The target is a CheY-like chemotaxis protein from Alphaproteobacteria.

Target sequence: MPGAKGPLAGRCILIVEDEFLIAEVMEEWLSGAGAEVIGPVPSVEQALELLEKPGKALDGAVLDVNLGRGETAYPIANRLNERGVPYIFATGDVRIIDDPEHRKRVRLEKPVTRTQLLRALEMLLKTRASS

Starting minibinder sequence: SGEEAARRARAKRLRQALERLKEELARRPPGALKVIATRAGVAEIEALLDRGEVKEAVDLYRDVMHPYRQ

In silico complex, binder last:
């Protein structure tokens, strides 16, 4: 029987992005790849509120580093780390830096393409699978 | 509940985007023609949302925010 299909089938992914149209496109891409999208939400406050609600286990997240109003996504990343949820950053202002302390953080430069985002999430989630 | 809940969530996200845009416009010279035109666009989008016309509101927002408008 056809159901959710694609490289992210059965995955539950949070999107945190303050630009409405970018969030819309990302949601379309992830849903089209079979994921259940949580959010999108545009702010730290709303993201943390979502993370406190009981609900389906979160498999991963896509975080825009700069959320406007002087906010960054780092408090959200810290909370996700506490829960053992992997994430990637999507940003227009951050270059990938070869730094051993940050090797677990995947960063995508905007504009992000569908292929780049889906591949990064596939690899992120496969790396997190046990043994 | 899925389609109706999704429509309501989309409308909520768009209203939040409009509030952020109004904040940005408030930092610009109030007499600038671009600011005046954008505020008129925002008001029209809000009216569409008030009527439950979410798809039309998103389409108009896309036009207001189009990068080729000068």

All structures and binding outcomes described here come from computed predictions rather than measurements.

The model suggests that Arg20Ser/Pro29Asp leaves affinity lower than in the starting design, which remains the reference. Binder Arg20, on helix 1, hydrogen-bonds to the backbone of target Pro42 and Leu67 and lies against target Arg69, while binder Pro29, in a loop, makes no lasting contact. Serine is probably too short to reach the same partners, but the mutant cannot be placed reliably and the two effects cannot be separated.

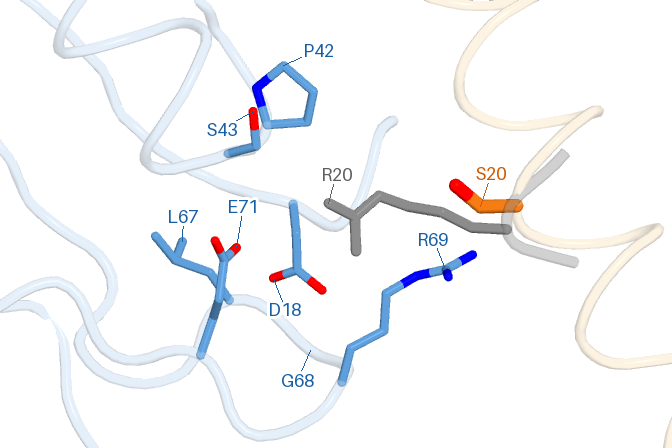
Arg20Ser, with the old side chain in gray, the new one in orange, and target residues including Pro42, Leu67 and Arg69 in blue. These views use one predicted model apiece and draw its polar contacts as dashes; the text goes by what most predictions agree on, which may be fewer bonds.

With Leu14His/Glu23Asp, the resulting binder is predicted to be far looser than the reference. On helix 1, binder Leu14 rests against target Phe20, and binder Glu23 forms a salt bridge with target Arg69. The mutant's binding mode is uncertain, but histidine may be too polar for the first contact and aspartate too short for the second. Neither mutation is kept.

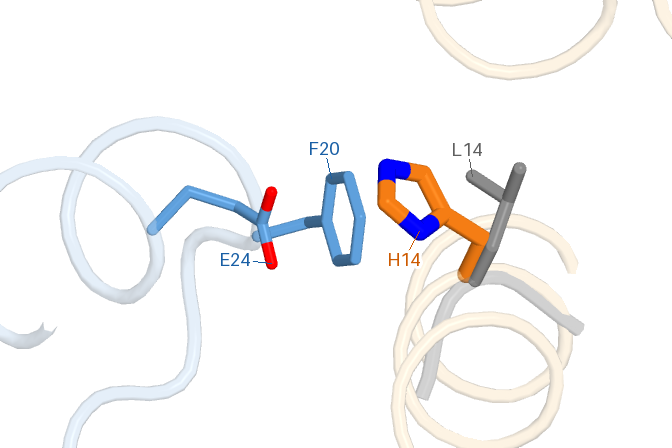
Leu14His, overlaid on the reference pose, with target Phe20 and Glu24.

Glu23Asp/Tyr61Met, when placed in the reference, shifts predicted binding unfavorably and is discarded. It shortens the acid that pairs with target Arg69 and removes an aromatic ring on binder helix 3 that covers target Phe20 and Leu21. Flexible methionine may fit that patch less well than a flat ring, although no dependable complex is available to show this.

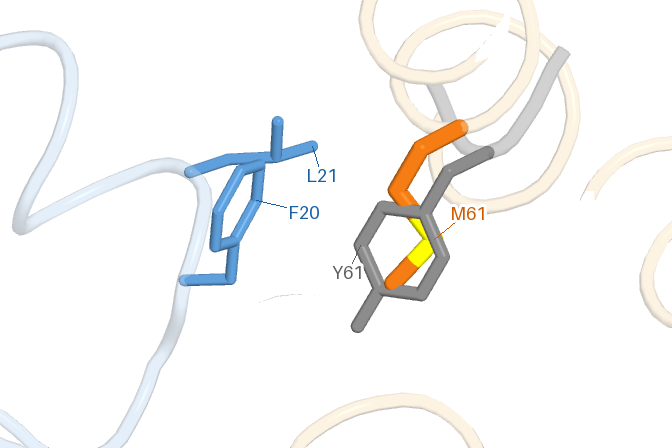
Tyr61Met with target Phe20 and Leu21.

The model indicates that Arg20Leu/Glu23Ile/Tyr61Ser leaves affinity far lower than before, so the reference stands. Leucine and isoleucine cannot reproduce the polar bonds to the target's Pro42, Leu67 and Arg69, and serine offers little surface to its Phe20 and Leu21. The mutant has no well-defined placement, and any of these mismatches could contribute.

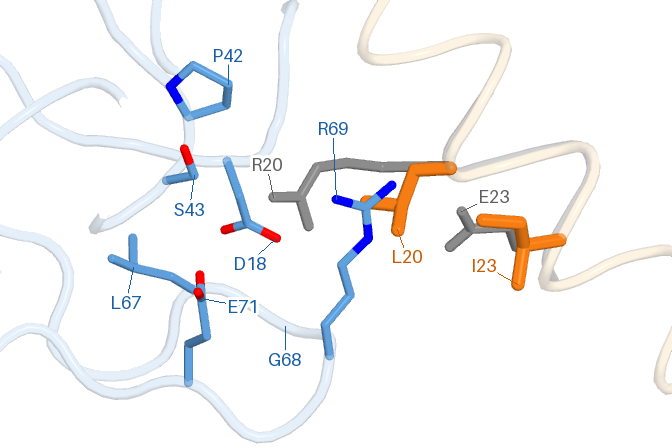
Arg20Leu/Glu23Ile, overlaid on the reference pose, with target Pro42, Leu67 and Arg69.

Ala6Lys/Ala9Leu/Arg20Lys yields a binder predicted to be far tighter, and it becomes the reference. Neither helix 1 alanine makes a steady contact, whereas binder Lys6 forms a salt bridge with target Glu27 and hydrogen-bonds to the backbone of target Val37 and Gly39. Binder Leu9 also settles against that glycine. Binder Lys20 pairs with target Asp18, replacing an arginine that sits close to the like charge of target Arg69. The binder shifts on the surface, and its Arg13 loses a salt bridge to target Glu27. A broader interface and better charge matching plausibly explain the gain, but no single mutation can be credited.

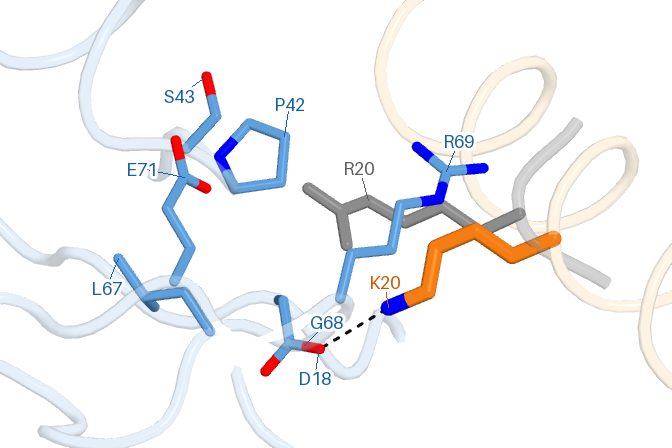
Arg20Lys with target Asp18, Pro42, Leu67 and Arg69.

Introducing Arg13Asn/Gly31Arg shifts computed binding favorably, and both mutations are carried forward. Binder Arg13, on helix 1, lies against target Phe20 and Pro40, hydrogen-bonds to the Phe20 backbone and pairs with target Glu24. Asn13 gives up the salt bridge, still touches Phe20 and hydrogen-bonds to the Pro40 backbone instead. Binder loop position 31 has no steady contact before or after, so a better fit of the compact amide is the likelier, though unproven, explanation.

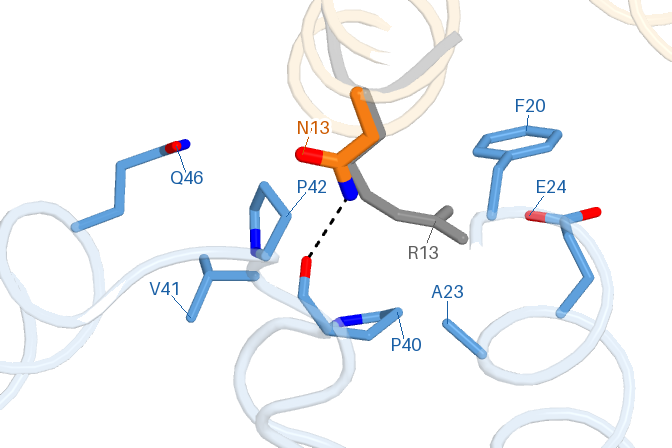
Arg13Asn with target Phe20, Glu24 and Pro40.

According to the model, Ala5Glu/Asn13Arg lowers affinity, and it is not retained. Binder Arg13 recovers its earlier contacts, including the salt bridge to target Glu24, at the cost of the hydrogen bond to target Pro40. Binder position 5, on helix 1, engages the target in neither form. This supports a preference for asparagine at position 13, although Glu5 could contribute indirectly.

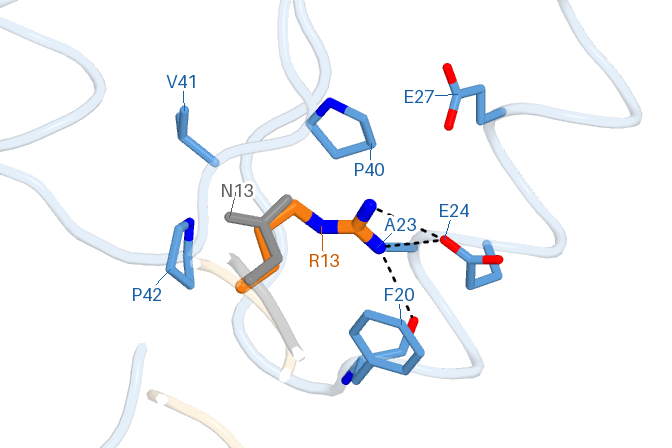
Asn13Arg with target Phe20, Glu24 and Pro40.

The Lys12Gln/Asn13Glu mutant is expected to bind far more loosely than the reference and is dropped. Binder Lys12, on helix 1, only grazes target Gln46, whereas binder Asn13 engages target Phe20 and Pro40. The new contacts cannot be established, but glutamate cannot donate asparagine's side-chain hydrogen bond and may be repelled by target Glu24.

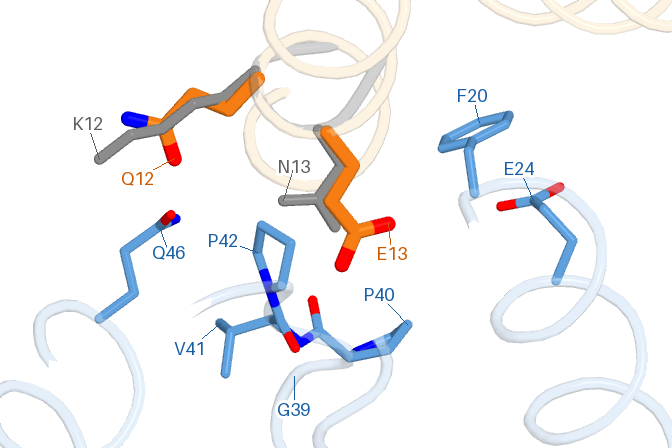
Lys12Gln/Asn13Glu, overlaid on the reference pose, with target Phe20, Glu24, Pro40 and Gln46.

Placing Ala17Thr/Val58Leu in the reference shifts predicted binding sharply for the worse, and neither is kept. Binder Ala17 on helix 1 and Val58 on helix 3 both touch target Phe20. Each replacement is larger, so crowding around the ring is a reasonable inference, though the mutant's orientation is unresolved.

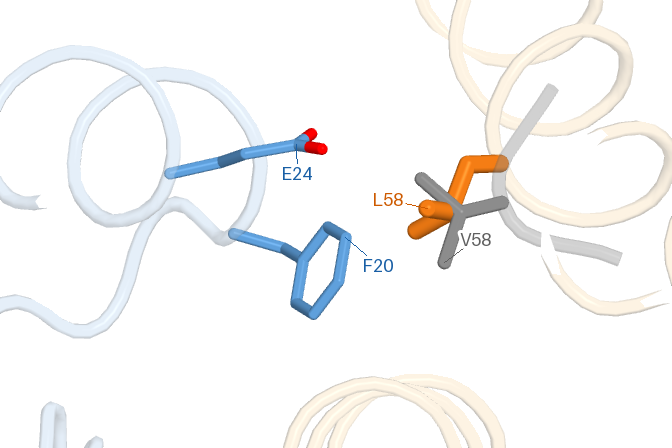
Val58Leu with target Phe20 and Glu24.

The model suggests that Arg10Asn/Lys20Tyr/Tyr61Phe leaves affinity far below that of the reference, which is retained. It removes the helix 1 charges that pair binder Arg10 with target Glu24 and binder Lys20 with target Asp18. Phenylalanine preserves the ring that meets target Phe20 and Leu21, losing only a hydroxyl. The missing charges seem the likelier cause, but there is no trustworthy mutant complex to inspect.

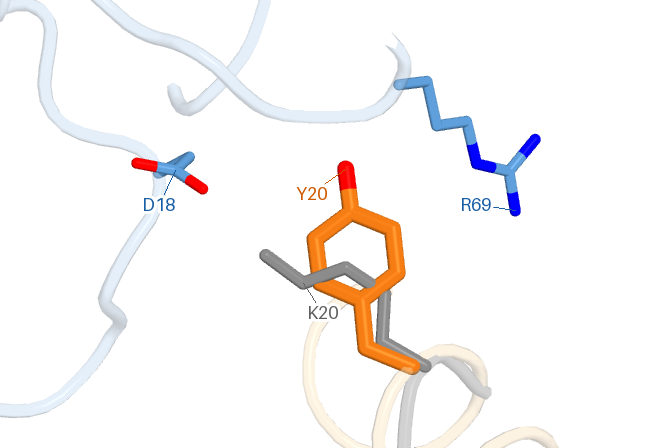
Lys20Tyr, overlaid on the reference pose, with target Asp18 and Arg69.

Lys6Tyr/Arg62His gives a binder modelled as far looser than the reference and is set aside. Binder Lys6 bonds to target Glu27, Val37 and Gly39, while binder Arg62, on helix 3, leans on target Leu21 and here also pairs with target Glu24. Neither tyrosine nor mostly neutral histidine is likely to sustain those salt bridges, and where the mutant sits is unclear.

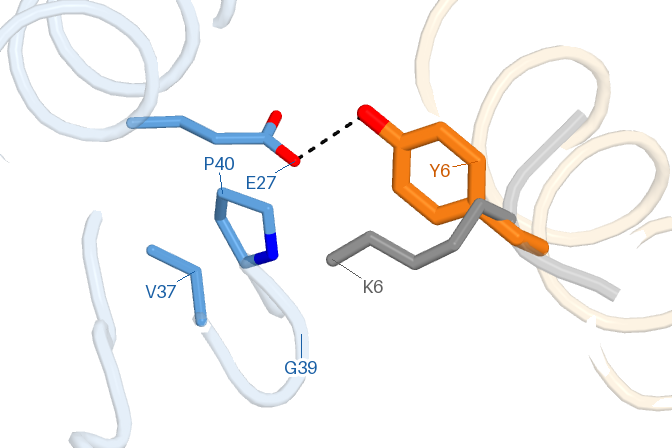
Lys6Tyr with target Glu27, Val37, Gly39 and Pro40.

Pro29Asp/Pro67Phe, added to the reference, shifts predicted binding favorably, and this mutant becomes the reference. Neither binder position, 29 in a loop or 67 on helix 3, touches the target steadily before or after, but binder Met65 gains a contact with target Leu21. Removing a helical proline may let the end of helix 3 settle against the target, although contacts at the mutated sites do not explain the result.

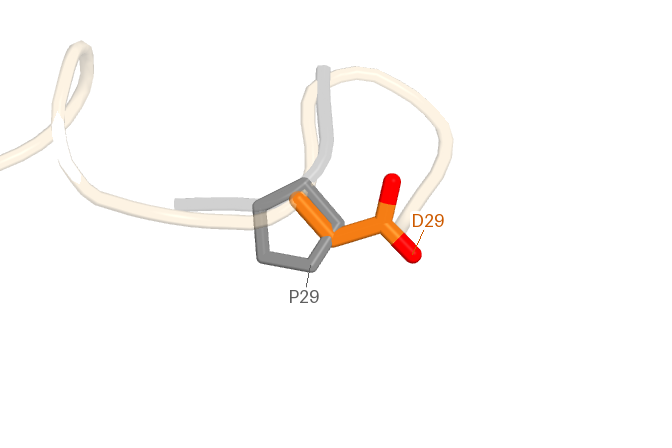
Pro29Asp, with no target residue close enough to be drawn.

The model indicates that Lys6Asp/Glu23Lys leaves affinity far lower than before, and it is rejected. Binder Asp6 loses the bonds to target Glu27, Val37 and Gly39, and binder Lys23 loses the salt bridge to target Arg69. Binder Arg62 also comes away from target Leu21. Each reversal gives a residue the same charge as its former partner, so repulsion may compound the losses.

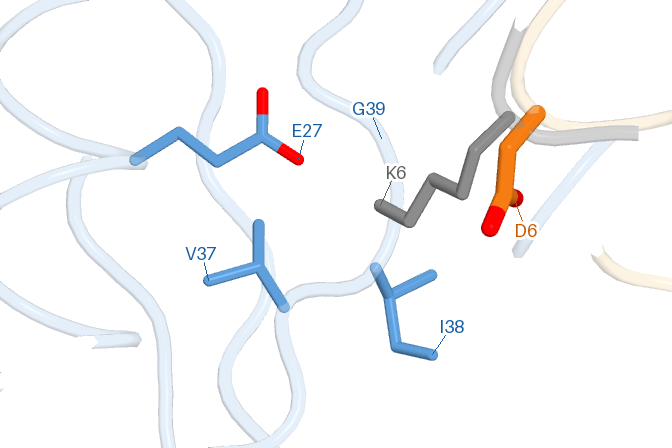
Lys6Asp with target Glu27, Val37, Ile38 and Gly39.

With Leu14Thr/Val58Leu, binding is predicted to be far looser, and the reference is unchanged. Both original binder residues lie against target Phe20, and the mutant cannot be positioned with confidence. Threonine offers less hydrophobic surface than Leu14, while leucine may overfill position 58. Both mutants containing Val58Leu fare badly, but each also alters another neighbor of the ring.

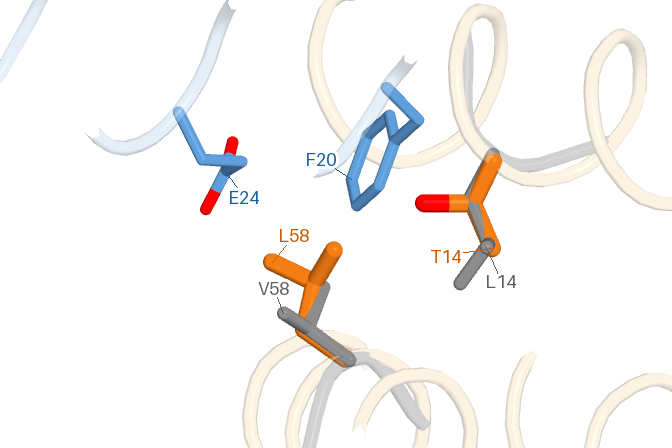
Leu14Thr/Val58Leu, overlaid on the reference pose, with target Phe20 and Glu24.

Introducing Arg10Lys/Gln16Val/Arg62Ile causes a large unfavorable shift in computed binding, and none is carried forward. Binder Lys10 keeps the salt bridge to target Glu24 and adds contact with target Phe20, and binder Ile62 still meets target Leu21. On helix 1, binder Val16 loses glutamine's hydrogen bond to target Gln46 and merely brushes target Pro42. That bond is the clearest loss, but the contacts do not fully explain so large a drop.

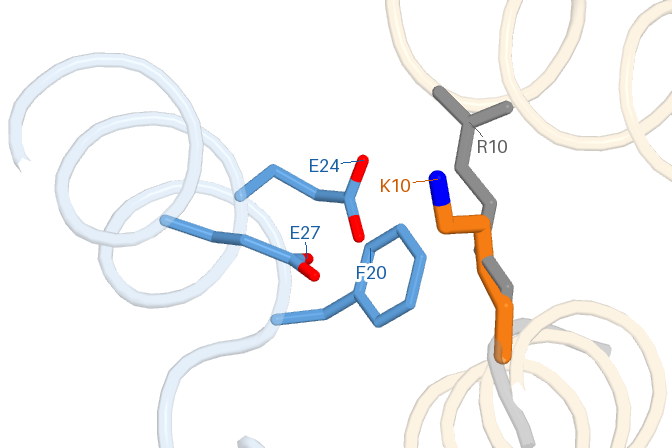
Arg10Lys with target Phe20, Glu24 and Glu27.

The model suggests that Lys12Leu/Glu23Gln leaves affinity about where it was, and the reference is kept. Binder Leu12, like the lysine, only skims target Gln46, while binder Gln23 loses the salt bridge to target Arg69. That bridge therefore appears dispensable, unless Leu12 compensates for it.

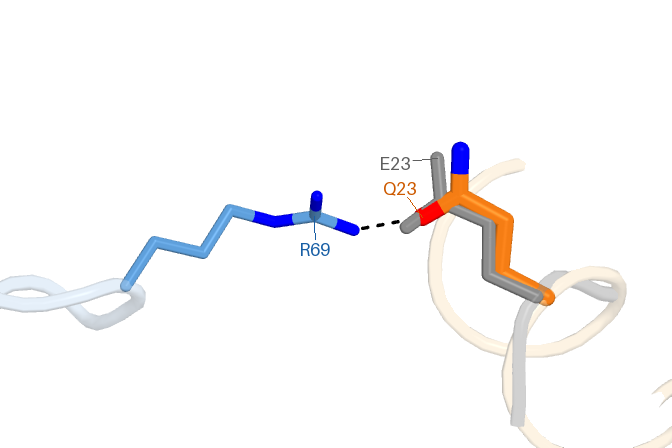
Glu23Gln with target Arg69.

Lys6Tyr/Val58Tyr produces a binder expected to be far looser than the reference and is not adopted. Tyrosine at binder position 6 lacks the ammonium group that engages target Glu27 and the nearby backbone, and at position 58 it is probably too bulky beside target Phe20. The predicted arrangement is too uncertain to confirm either explanation.

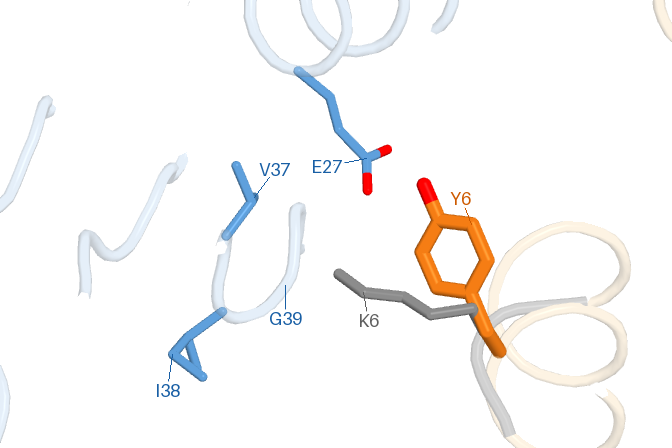
Lys6Tyr, overlaid on the reference pose, with target Glu27, Val37 and Gly39.

The best design overall is Ala6Lys/Ala9Leu/Arg13Asn/Arg20Lys/Pro29Asp/Gly31Arg/Pro67Phe. Its interface is modelled with confidence, and it is predicted to bind far better than the starting design.

Final sequence: SGEEAKRRLRAKNLRQALEKLKEELARRDPRALKVIATRAGVAEIEALLDRGEVKEAVDLYRDVMHFYRQ

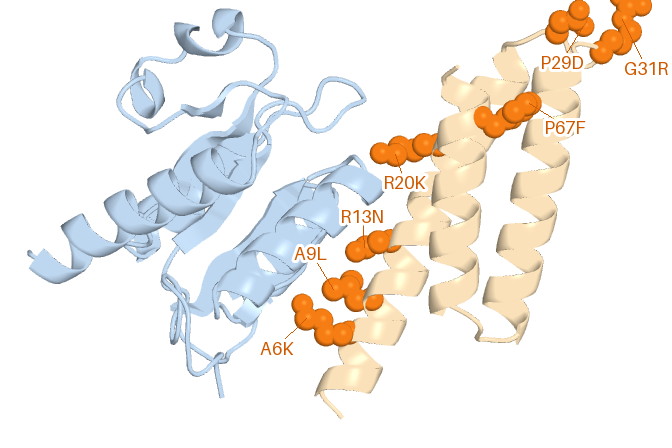
The whole final complex, with the target in pale blue, the binder in pale orange and side chains that differ from the start as orange spheres.

The predictions favor a binder that closely surrounds target Phe20 and Leu21. Binder Leu14, Ala17, Val58 and Tyr61 cradle the phenylalanine, while Tyr61, Arg62 and Met65 cover the leucine. This suggests keeping position 14 hydrophobic, 17 and 58 compact, and 61 aromatic, perhaps helped by removing the proline near the end of helix 3. Beside this patch, neutral Asn13 bonded to the target backbone is preferred to arginine or glutamate.

Along helix 1, the favored design pairs binder Lys6, Arg10 and Lys20 with target Glu27, Glu24 and Asp18, respectively. It also sets hydrophobic Leu9 against target Gly39 and keeps Gln16 hydrogen-bonded to target Gln46, whereas binder positions 12 and 23 appear to tolerate losing their charges. Because every mutant combines mutations, these preferences remain inferences. The predictions argue against removing the positive charges at 6, 10 and 20, placing an acid at 6 or 13, and adding bulk or polarity to the hydrophobic residues around target Phe20.